User: A proline stands out at this site on 6,7-dimethyl-8-ribityllumazine synthase, in a loop beside helices bearing several acidic residues. How does this 91-residue minibinder meet that surface?

Target: MSGAGVPDMPALHAEDVTLAIVASTWHETICDALLDGARKVAEQAGVTDPTVVRVLGAIEIPVVAQALARTHDAVIALGVVIRGETPHFDYVCDAVTQGLTRVSLDASTPVANGVLTVNTENQALDRAGLPNSAEDKGAQAAAAALSTALTLRQLASPS

Starting binder: SDGDLSEEERRKRRKTFEVLARYSKDRIRELEAKLEELINSPDFGSEENLKKALAIIERIISIKEEFKESAIKLSKIISIEELIEILKRIL

Folding the sequences together gives this model.
Amino acid sequence: MSGAGVPDMPALHAEDVTLAIVASTWHETICDALLDGARKVAEQAGVTDPTVVRVLGAIEIPVVAQALARTHDAVIALGVVIRGETPHFDYVCDAVTQGLTRVSLDASTPVANGVLTVNTENQALDRAGLPNSAEDKGAQAAAAALSTALTLRQLASPS
Amino acid sequence: SDGDLSEEERRKRRKTFEVLARYSKDRIRELEAKLEELINSPDFGSEENLKKALAIIERIISIKEEFKESAIKLSKIISIEELIEILKRIL
């Protein structure tokens, strides 16, 4: 689904999947690029008006994702955590990962984790789908969220 | 069209260009160091090492072309004086 050598995009048809995106703001260029990548995949899949909510930082994402997961078929979480000079990096990464997993399982709703956790800004830029990026984590997260929502629908109606 | 951009949108595009410029500069420096190391190796000239060197050169050219495209896009929405000041900071 991601990385070098990804095949030409298989068509996702998710026209009636209700989609929400929660994206943090800190590291604005990177977060906006992640959001753009996710929006493009959603548009390609037929989702033209996802709910988009912005929060200040990555730590705020899980509680907003929780609210969105109650009213949408799929949620995409986007953000950036870069290891800094403070001891908070590991704490924030754990809080986001554990929180998003719990939200997804508690709501039985796919919550795709597109929050970059990296040691340097250039590592985040490498994954943000900007010119010269090696990959687009926002696009990957959107594809995963929509694909999983479709799979859950098939499981609910196994004809 | 571009002349109708809000001040906030203009600020975001200037910031994006500055981030991409620093990213491109860092990437090119890394690739040039790899190329220099490869050229100075005792077995430079082998088919394998020449293929690696060409791949590095192709990557550097690609990065420069994308940066040029970004600068052209920015030049359509900010003044030449602003663009010159940004480029001075990056250099």

Advisor: The structures and binding effects here are a structure prediction model's presumably reasonable guesses, and none has been measured. On the binder's first helix, R11 and K12 form salt bridges with target E28, and K12 also reaches target D32. Further along, binder T16, V19, L20, Y23 and D26 cover a strip including target T29, N122, L125, D126, L130 and that proline, P131. The second helix meets target P131 and N132. Each candidate is compared with the parent sequence, the best design so far.

User: In the model, does K12→R + Y23→N + D26→H + R59→T tighten or loosen the complex?

Advisor: It loosens the modelled complex greatly, leaving no reliable placement. Binder K12 loses its predicted salt bridges, Y23 its seat on target N122, L125 and D126, and D26 its hydrogen bond to target N122; R59 has no steady contact to lose. Removing the aromatic ring is a plausible cause, but no substitution is isolated here.

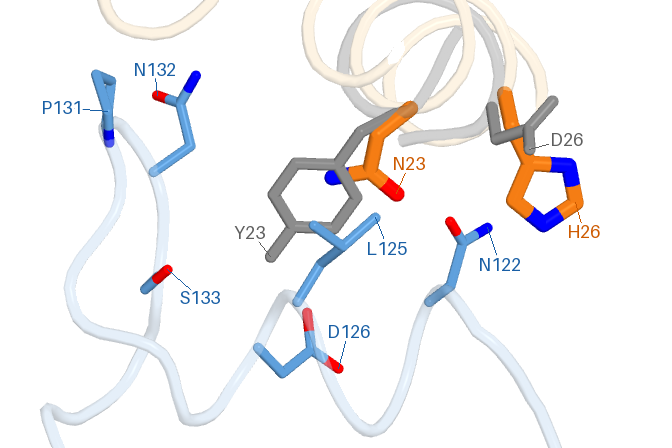
Binder Y23→N + D26→H overlaid on the parent's pose, with old side chains gray, new ones orange and target residues, including N122, L125 and D126, blue. In every panel, a dashed line is a polar contact in that particular model; a bond that most other predictions lack is treated as absent in the text.

User: Can V19→A be regarded as beneficial for engaging the target?

Advisor: No, it is predicted to be severely detrimental. Binder V19 lies against target T29 and L125, and with alanine the binder has no dependable pose. A lone methyl group probably cannot fill the space between them as branched valine does.

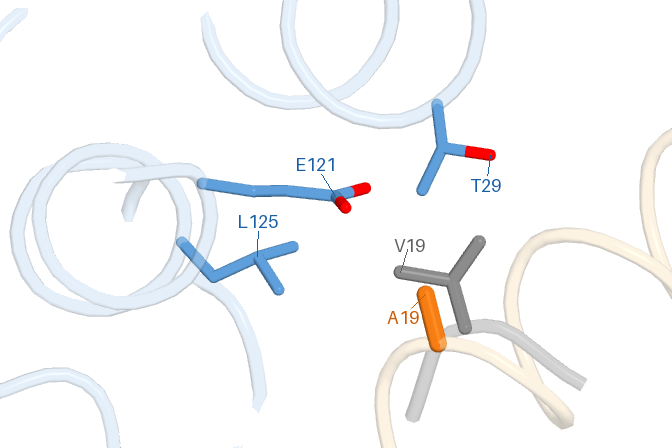
Binder V19→A beside target T29, E121 and L125.

User: How would you characterise the impact of K15→M on the bound state?

Advisor: The predicted bound state is destabilised. Either side chain only grazes target T29. Elsewhere, binder T16 gains a hydrogen bond to that threonine, while binder L20 comes away from target P131. Losing a positive charge near an acidic patch may matter, but the direct contacts do not explain the result.

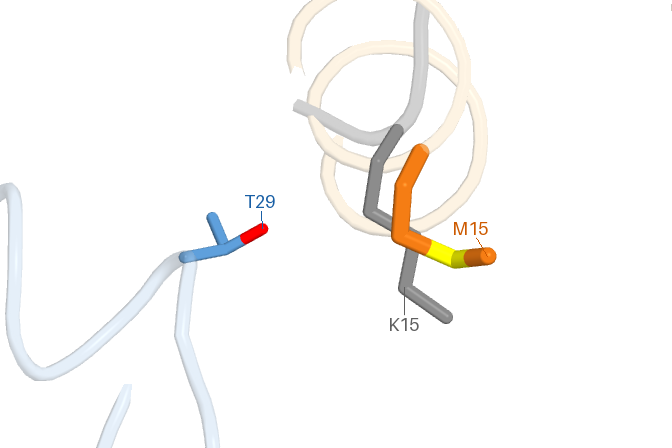
Binder K15→M beside target T29.

User: Does D26→E tighten or loosen the modelled complex?

Advisor: It loosens it in the prediction. Binder D26 hydrogen bonds to target N122, whereas the glutamate candidate cannot be placed with confidence. Since the charge is the same, the extra methylene may carry the carboxylate beyond the position that suits this bond.

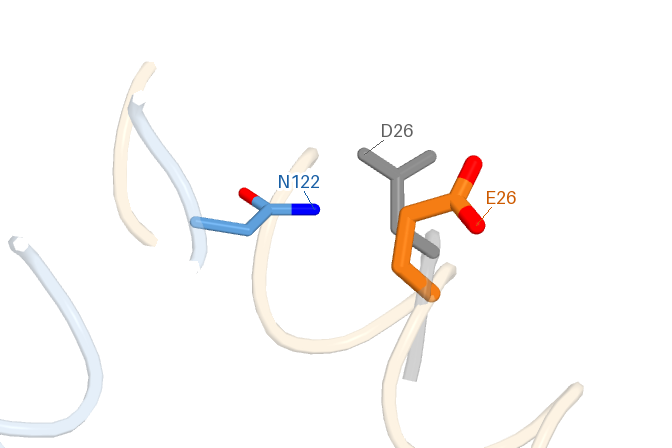
Binder D26→E beside target N122.

User: Is Y23→V beneficial for engaging the target?

Advisor: No, it is expected to be highly detrimental. Binder Y23 spreads across target N122, L125 and D126, with hydrogen bonds to D126 and the backbone of N132. With valine, no convincing arrangement emerges. Hydrophobic character alone seems insufficient without the reach and flat face of a ring.

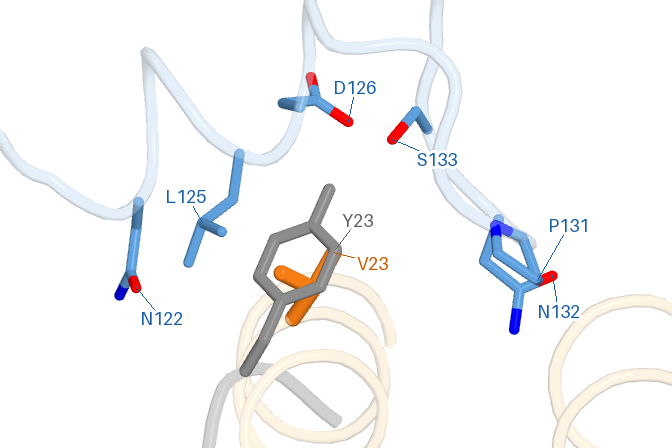
Binder Y23→V among target N122, L125, D126 and loop residues P131 to S133.

User: What does S70→E do to the bound state?

Advisor: The computed bound state is stabilised, and this candidate becomes the parent sequence. On the binder's second helix, S70 has no consistent contact, while E70 rests against target P131, which binder E66 now leaves. Glutamate's longer carbon stem probably reaches a proline ring that serine cannot.

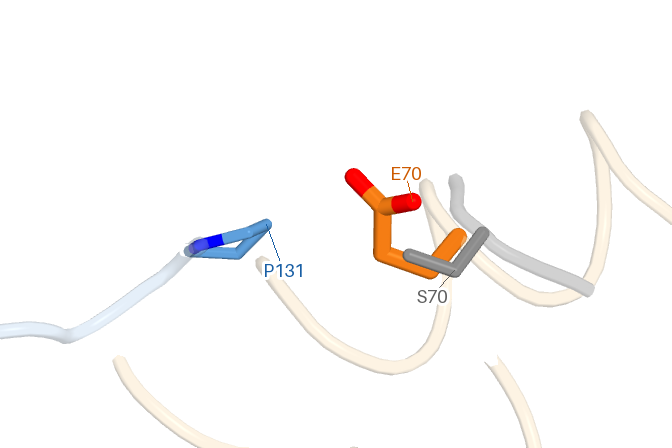
Binder S70→E beside target P131.

User: In the model, does R11→G tighten or loosen the complex?

Advisor: It loosens the modelled complex. Glycine cannot keep the salt bridge from binder R11 to target E28, and the one from binder K12 to target D32 goes too. Binder E8 no longer sits near the like charge of target E28, but that apparently does not compensate. Glycine may also weaken the first helix.

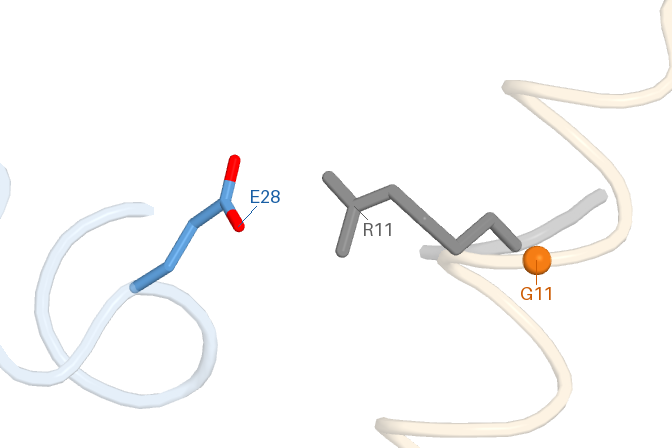
Binder R11→G beside target E28.

User: Can V19→A + R59→Q + I63→P + E66→R be considered beneficial?

Advisor: No, the prediction is strongly detrimental, with no trustworthy pose. In the parent sequence, binder I63 and E66 lean on target N132, and R59 brushes it. V19→A is already very damaging alone, and proline probably disrupts the second helix as well, though its share cannot be separated.

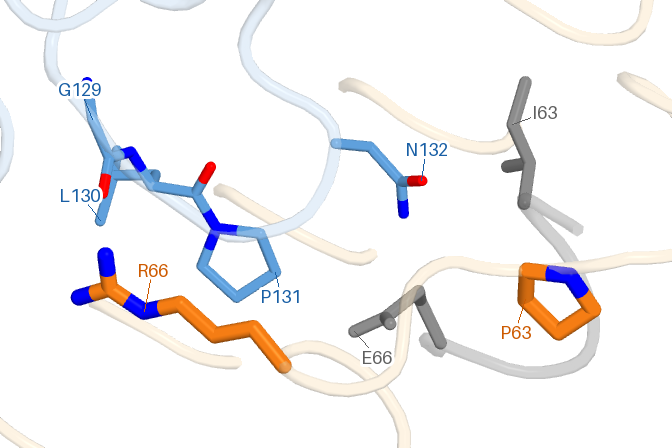
Binder E66→R + I63→P overlaid on the parent's pose, near target G129, L130, P131 and N132.

User: How does K15→L + L20→A + R59→L + E70→K affect the bound state?

Advisor: The predicted bound state is greatly destabilised, and its geometry becomes uncertain. In the parent sequence, binder L20 covers target L130 and P131, and binder E70 also meets that proline; K15 and R59 make only glancing contact. Alanine may leave the loop poorly covered, but the accompanying charge changes could also contribute.

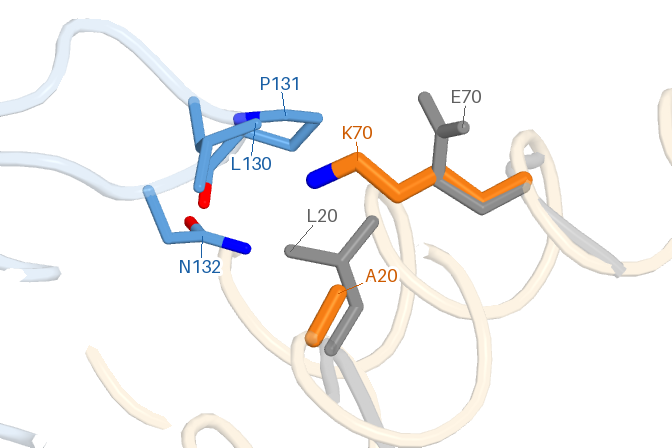
Binder L20→A + E70→K overlaid on the parent's pose, near target L130, P131 and N132.

User: Does E70→F make the computed complex tighter or looser?

Advisor: It is predicted to be looser. Binder E70 touches target P131, while phenylalanine makes no lasting contact. Aromatic rings often pair well with proline, but this rigid side chain perhaps cannot take the path that flexible glutamate does.

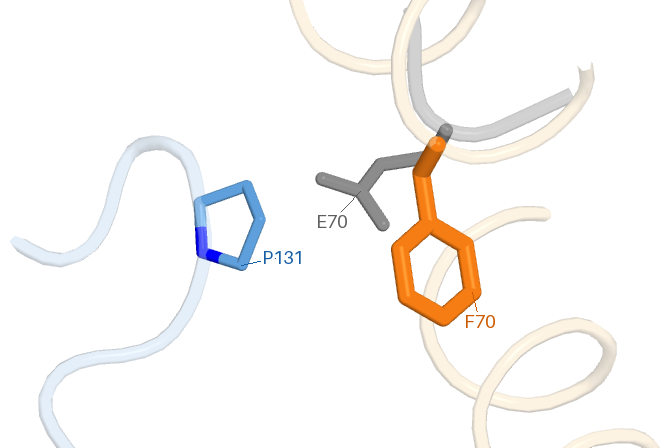
Binder E70→F beside target P131.

User: Does F67→M benefit engagement of the target?

Advisor: No, it is essentially inconsequential in the prediction and is not carried forward. Neither side chain at this position on the binder's second helix holds onto the target, and exchanging one sizeable hydrophobic residue for another probably preserves the fold.

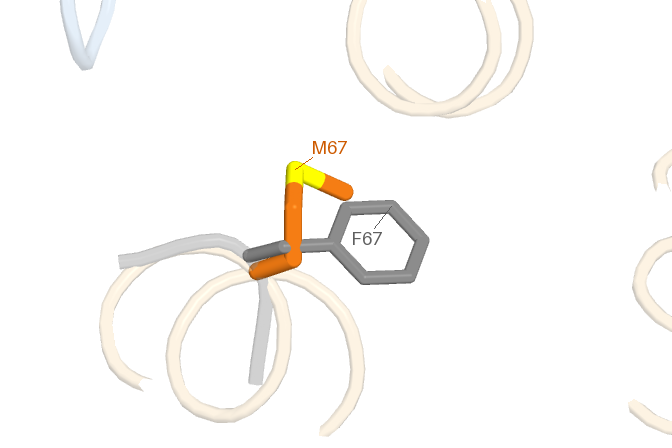
Binder F67→M, with no target residue close enough to draw.

User: How would you describe the impact of E66→N on the bound state?

Advisor: The modelled bound state is stabilised, and N66 joins E70 in the parent sequence. Binder E66 already lies against target N132; asparagine keeps that contact and adds a hydrogen bond. An amide can both donate and accept, which plausibly suits the target's own amide. Shedding a negative charge may help too.

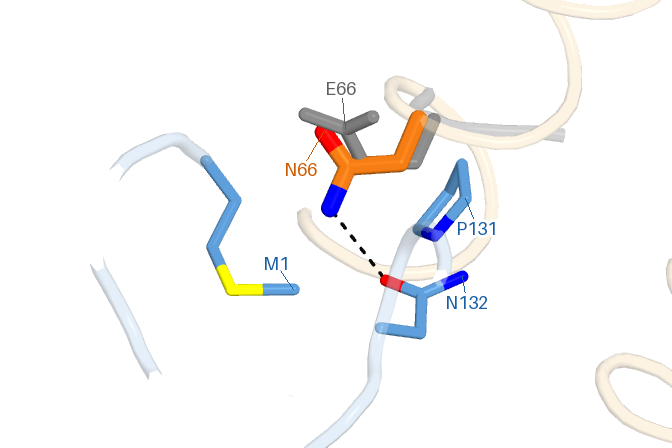
Binder E66→N near target M1, P131 and N132.

User: Does L5→V + T16→D + R27→K + I77→V tighten or loosen the complex?

Advisor: It loosens the predicted complex considerably. Binder positions 5 and 77 stay off the interface, and K27 preserves the salt bridge that R27 makes with target D126. Binder D16 keeps threonine's contact with target T29 and adds a hydrogen bond, while binder N66 gains target P131.

However, binder L20 leaves that proline, and binder R11 and E8 part from target E28, removing both a salt bridge and a repulsion. A new carboxylate near the acidic patch may shift the helix, though T16→D is not tested alone.

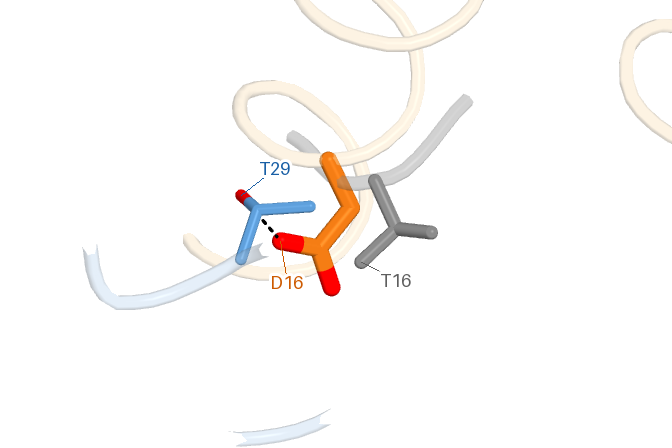
Binder T16→D beside target T29.

User: Can L20→W + S24→A + D26→R + E30→Q be regarded as beneficial?

Advisor: No, it is computed to be very detrimental, and the binder finds no clear placement. Tryptophan may crowd target L130 and P131 where leucine fits, and arginine is unlikely to reproduce the bond from binder D26 to target N122. Binder S24 and E30 only skim the target beforehand. Any of these substitutions could share the blame.

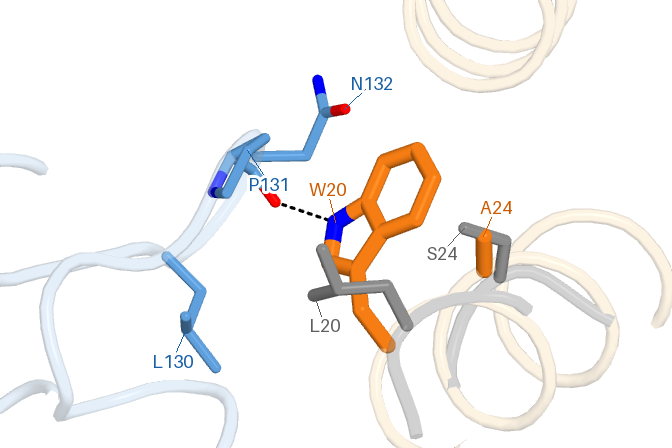
Binder L20→W + S24→A beside target L130, P131 and N132.

User: What is the impact of E8→Y + K12→H + L20→M + N66→I on the bound state?

Advisor: The modelled bound state is sharply destabilised. Binder Y8 removes a like charge near target E28, but H12 merely touches target D32 in place of lysine's salt bridges, and binder R11 loses its bridge too. Binder M20 keeps target P131 without L130. Binder I66 meets target P131 and N132 but lacks asparagine's hydrogen bond, and binder Y23 loses its bond to the N132 backbone.

New links appear, from binder K15 to target E28 and from binder S24 and the I63 backbone to target N132, yet they apparently cannot offset the losses.

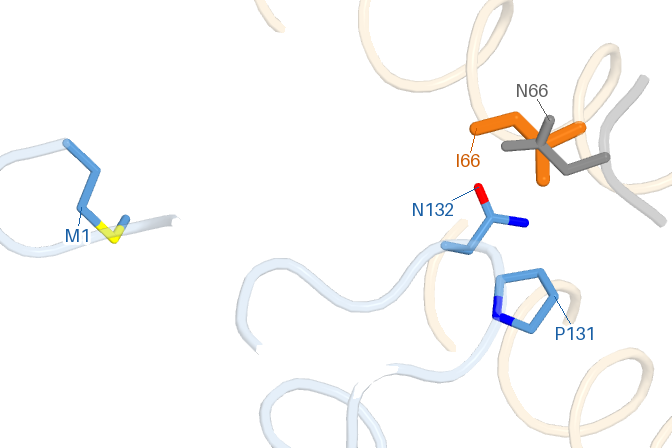
Binder N66→I near target M1, P131 and N132.

User: In the model, does R29→E tighten or loosen the complex?

Advisor: Neither; the modelled complex is about unchanged, and the parent sequence stays. Binder position 29 is on the first helix, but neither residue there engages the target, which probably explains why even a charge reversal is tolerated.

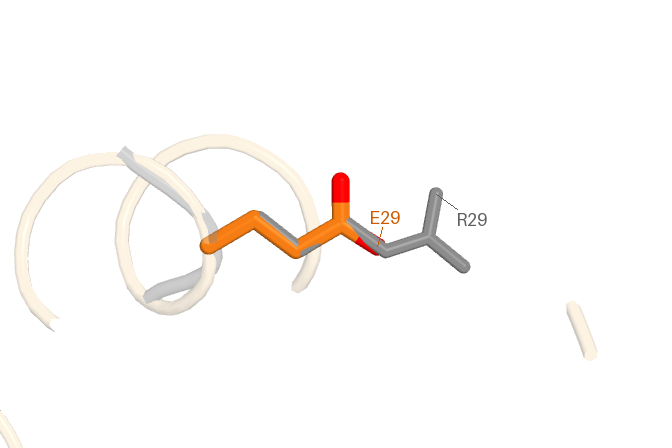
Binder R29→E, with no target residue near enough to show.

User: Is L20→V + Y23→F + R27→L + F67→M beneficial for engaging the target?

Advisor: Yes, it is predicted to be beneficial, and all four enter the parent sequence. Binder V20 still covers target L130 and P131. Binder F23 gives up tyrosine's hydrogen bonds but remains against target N122, L125, D126 and N132, and adds S133. Binder L27 loses the salt bridge to target D126 and only grazes N132, as position 67 does before and after.

Elsewhere, binder S24 gains a hydrogen bond to target N132, and binder K12 stops resting on target E28. The ring seems to matter more than its hydroxyl, but no single substitution can take the credit; F67→M alone is neutral in an earlier parent.

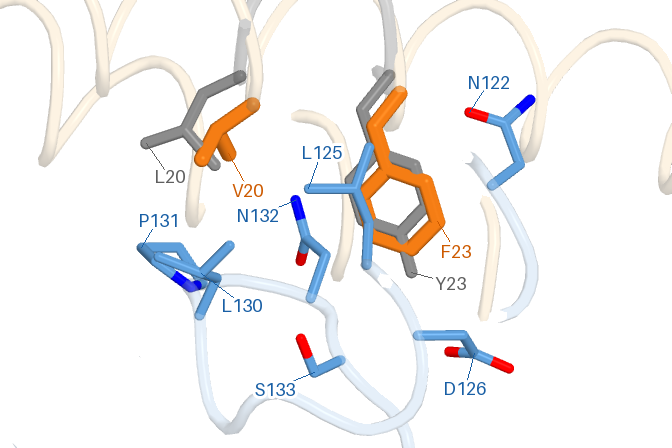
Binder Y23→F + L20→V among target N122, L125, D126 and loop residues L130 to S133.

User: How would you characterise the effect of F23→S on the bound state?

Advisor: The predicted bound state is heavily destabilised. Serine hydrogen bonds to target N122 but gives up all the ring's packing across the target helix and loop. As with valine here, the likely problem is too little side chain to cover the surface.

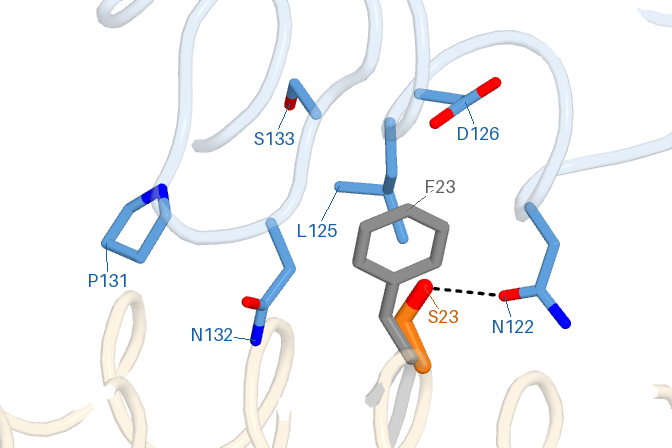
Binder F23→S among target N122, L125, D126, N132 and S133.

User: Which design is best overall, and what does this target want from a binder?

Advisor: The best carries L20→V + Y23→F + R27→L + E66→N + F67→M + S70→E. It is predicted to be far better than the start, with a confidently modelled interface.

Final binder: SDGDLSEEERRKRRKTFEVVARFSKDLIRELEAKLEELINSPDFGSEENLKKALAIIERIISIKENMKEEAIKLSKIISIEELIEILKRIL

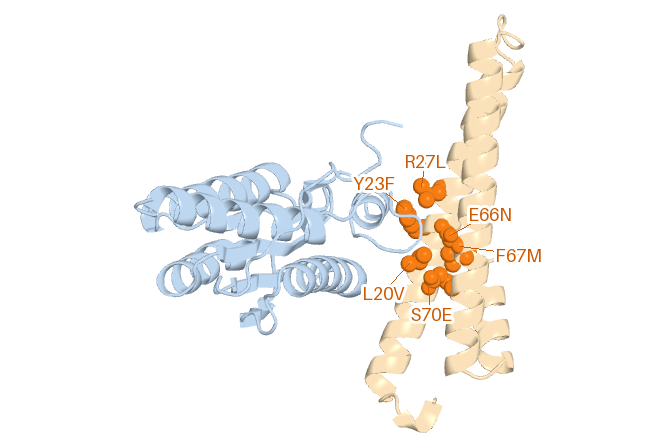
The whole final complex, with the target pale blue, the binder pale orange and side chains that differ from the start as orange spheres.

The predictions favor a hydrophobic centre on the binder's first helix: an aromatic ring at 23 spanning the target's helix and loop, valine at 19 against target T29 and L125, and a moderate aliphatic residue at 20 over target L130 and P131. The evidence for position 20 comes only from combined substitutions.

Around that centre, they favor positive residues at binder 11, 12 and 15 facing target E28 and D32, with threonine at 16 against target T29. Short polar side chains suit the target's asparagines: binder D26 for N122, and binder S24 and N66 for N132. On the second helix, binder R59 bonds to the backbone of target N132, I63 lies against that residue, and E70 reaches target P131.

They disfavor shrinking binder 19 or 23, lengthening 26, removing the positive residue at 11 or 15, and placing phenylalanine at 70. Aspartate at 16, tryptophan at 20 and proline at 63 are also suspect, although each appears only alongside other substitutions.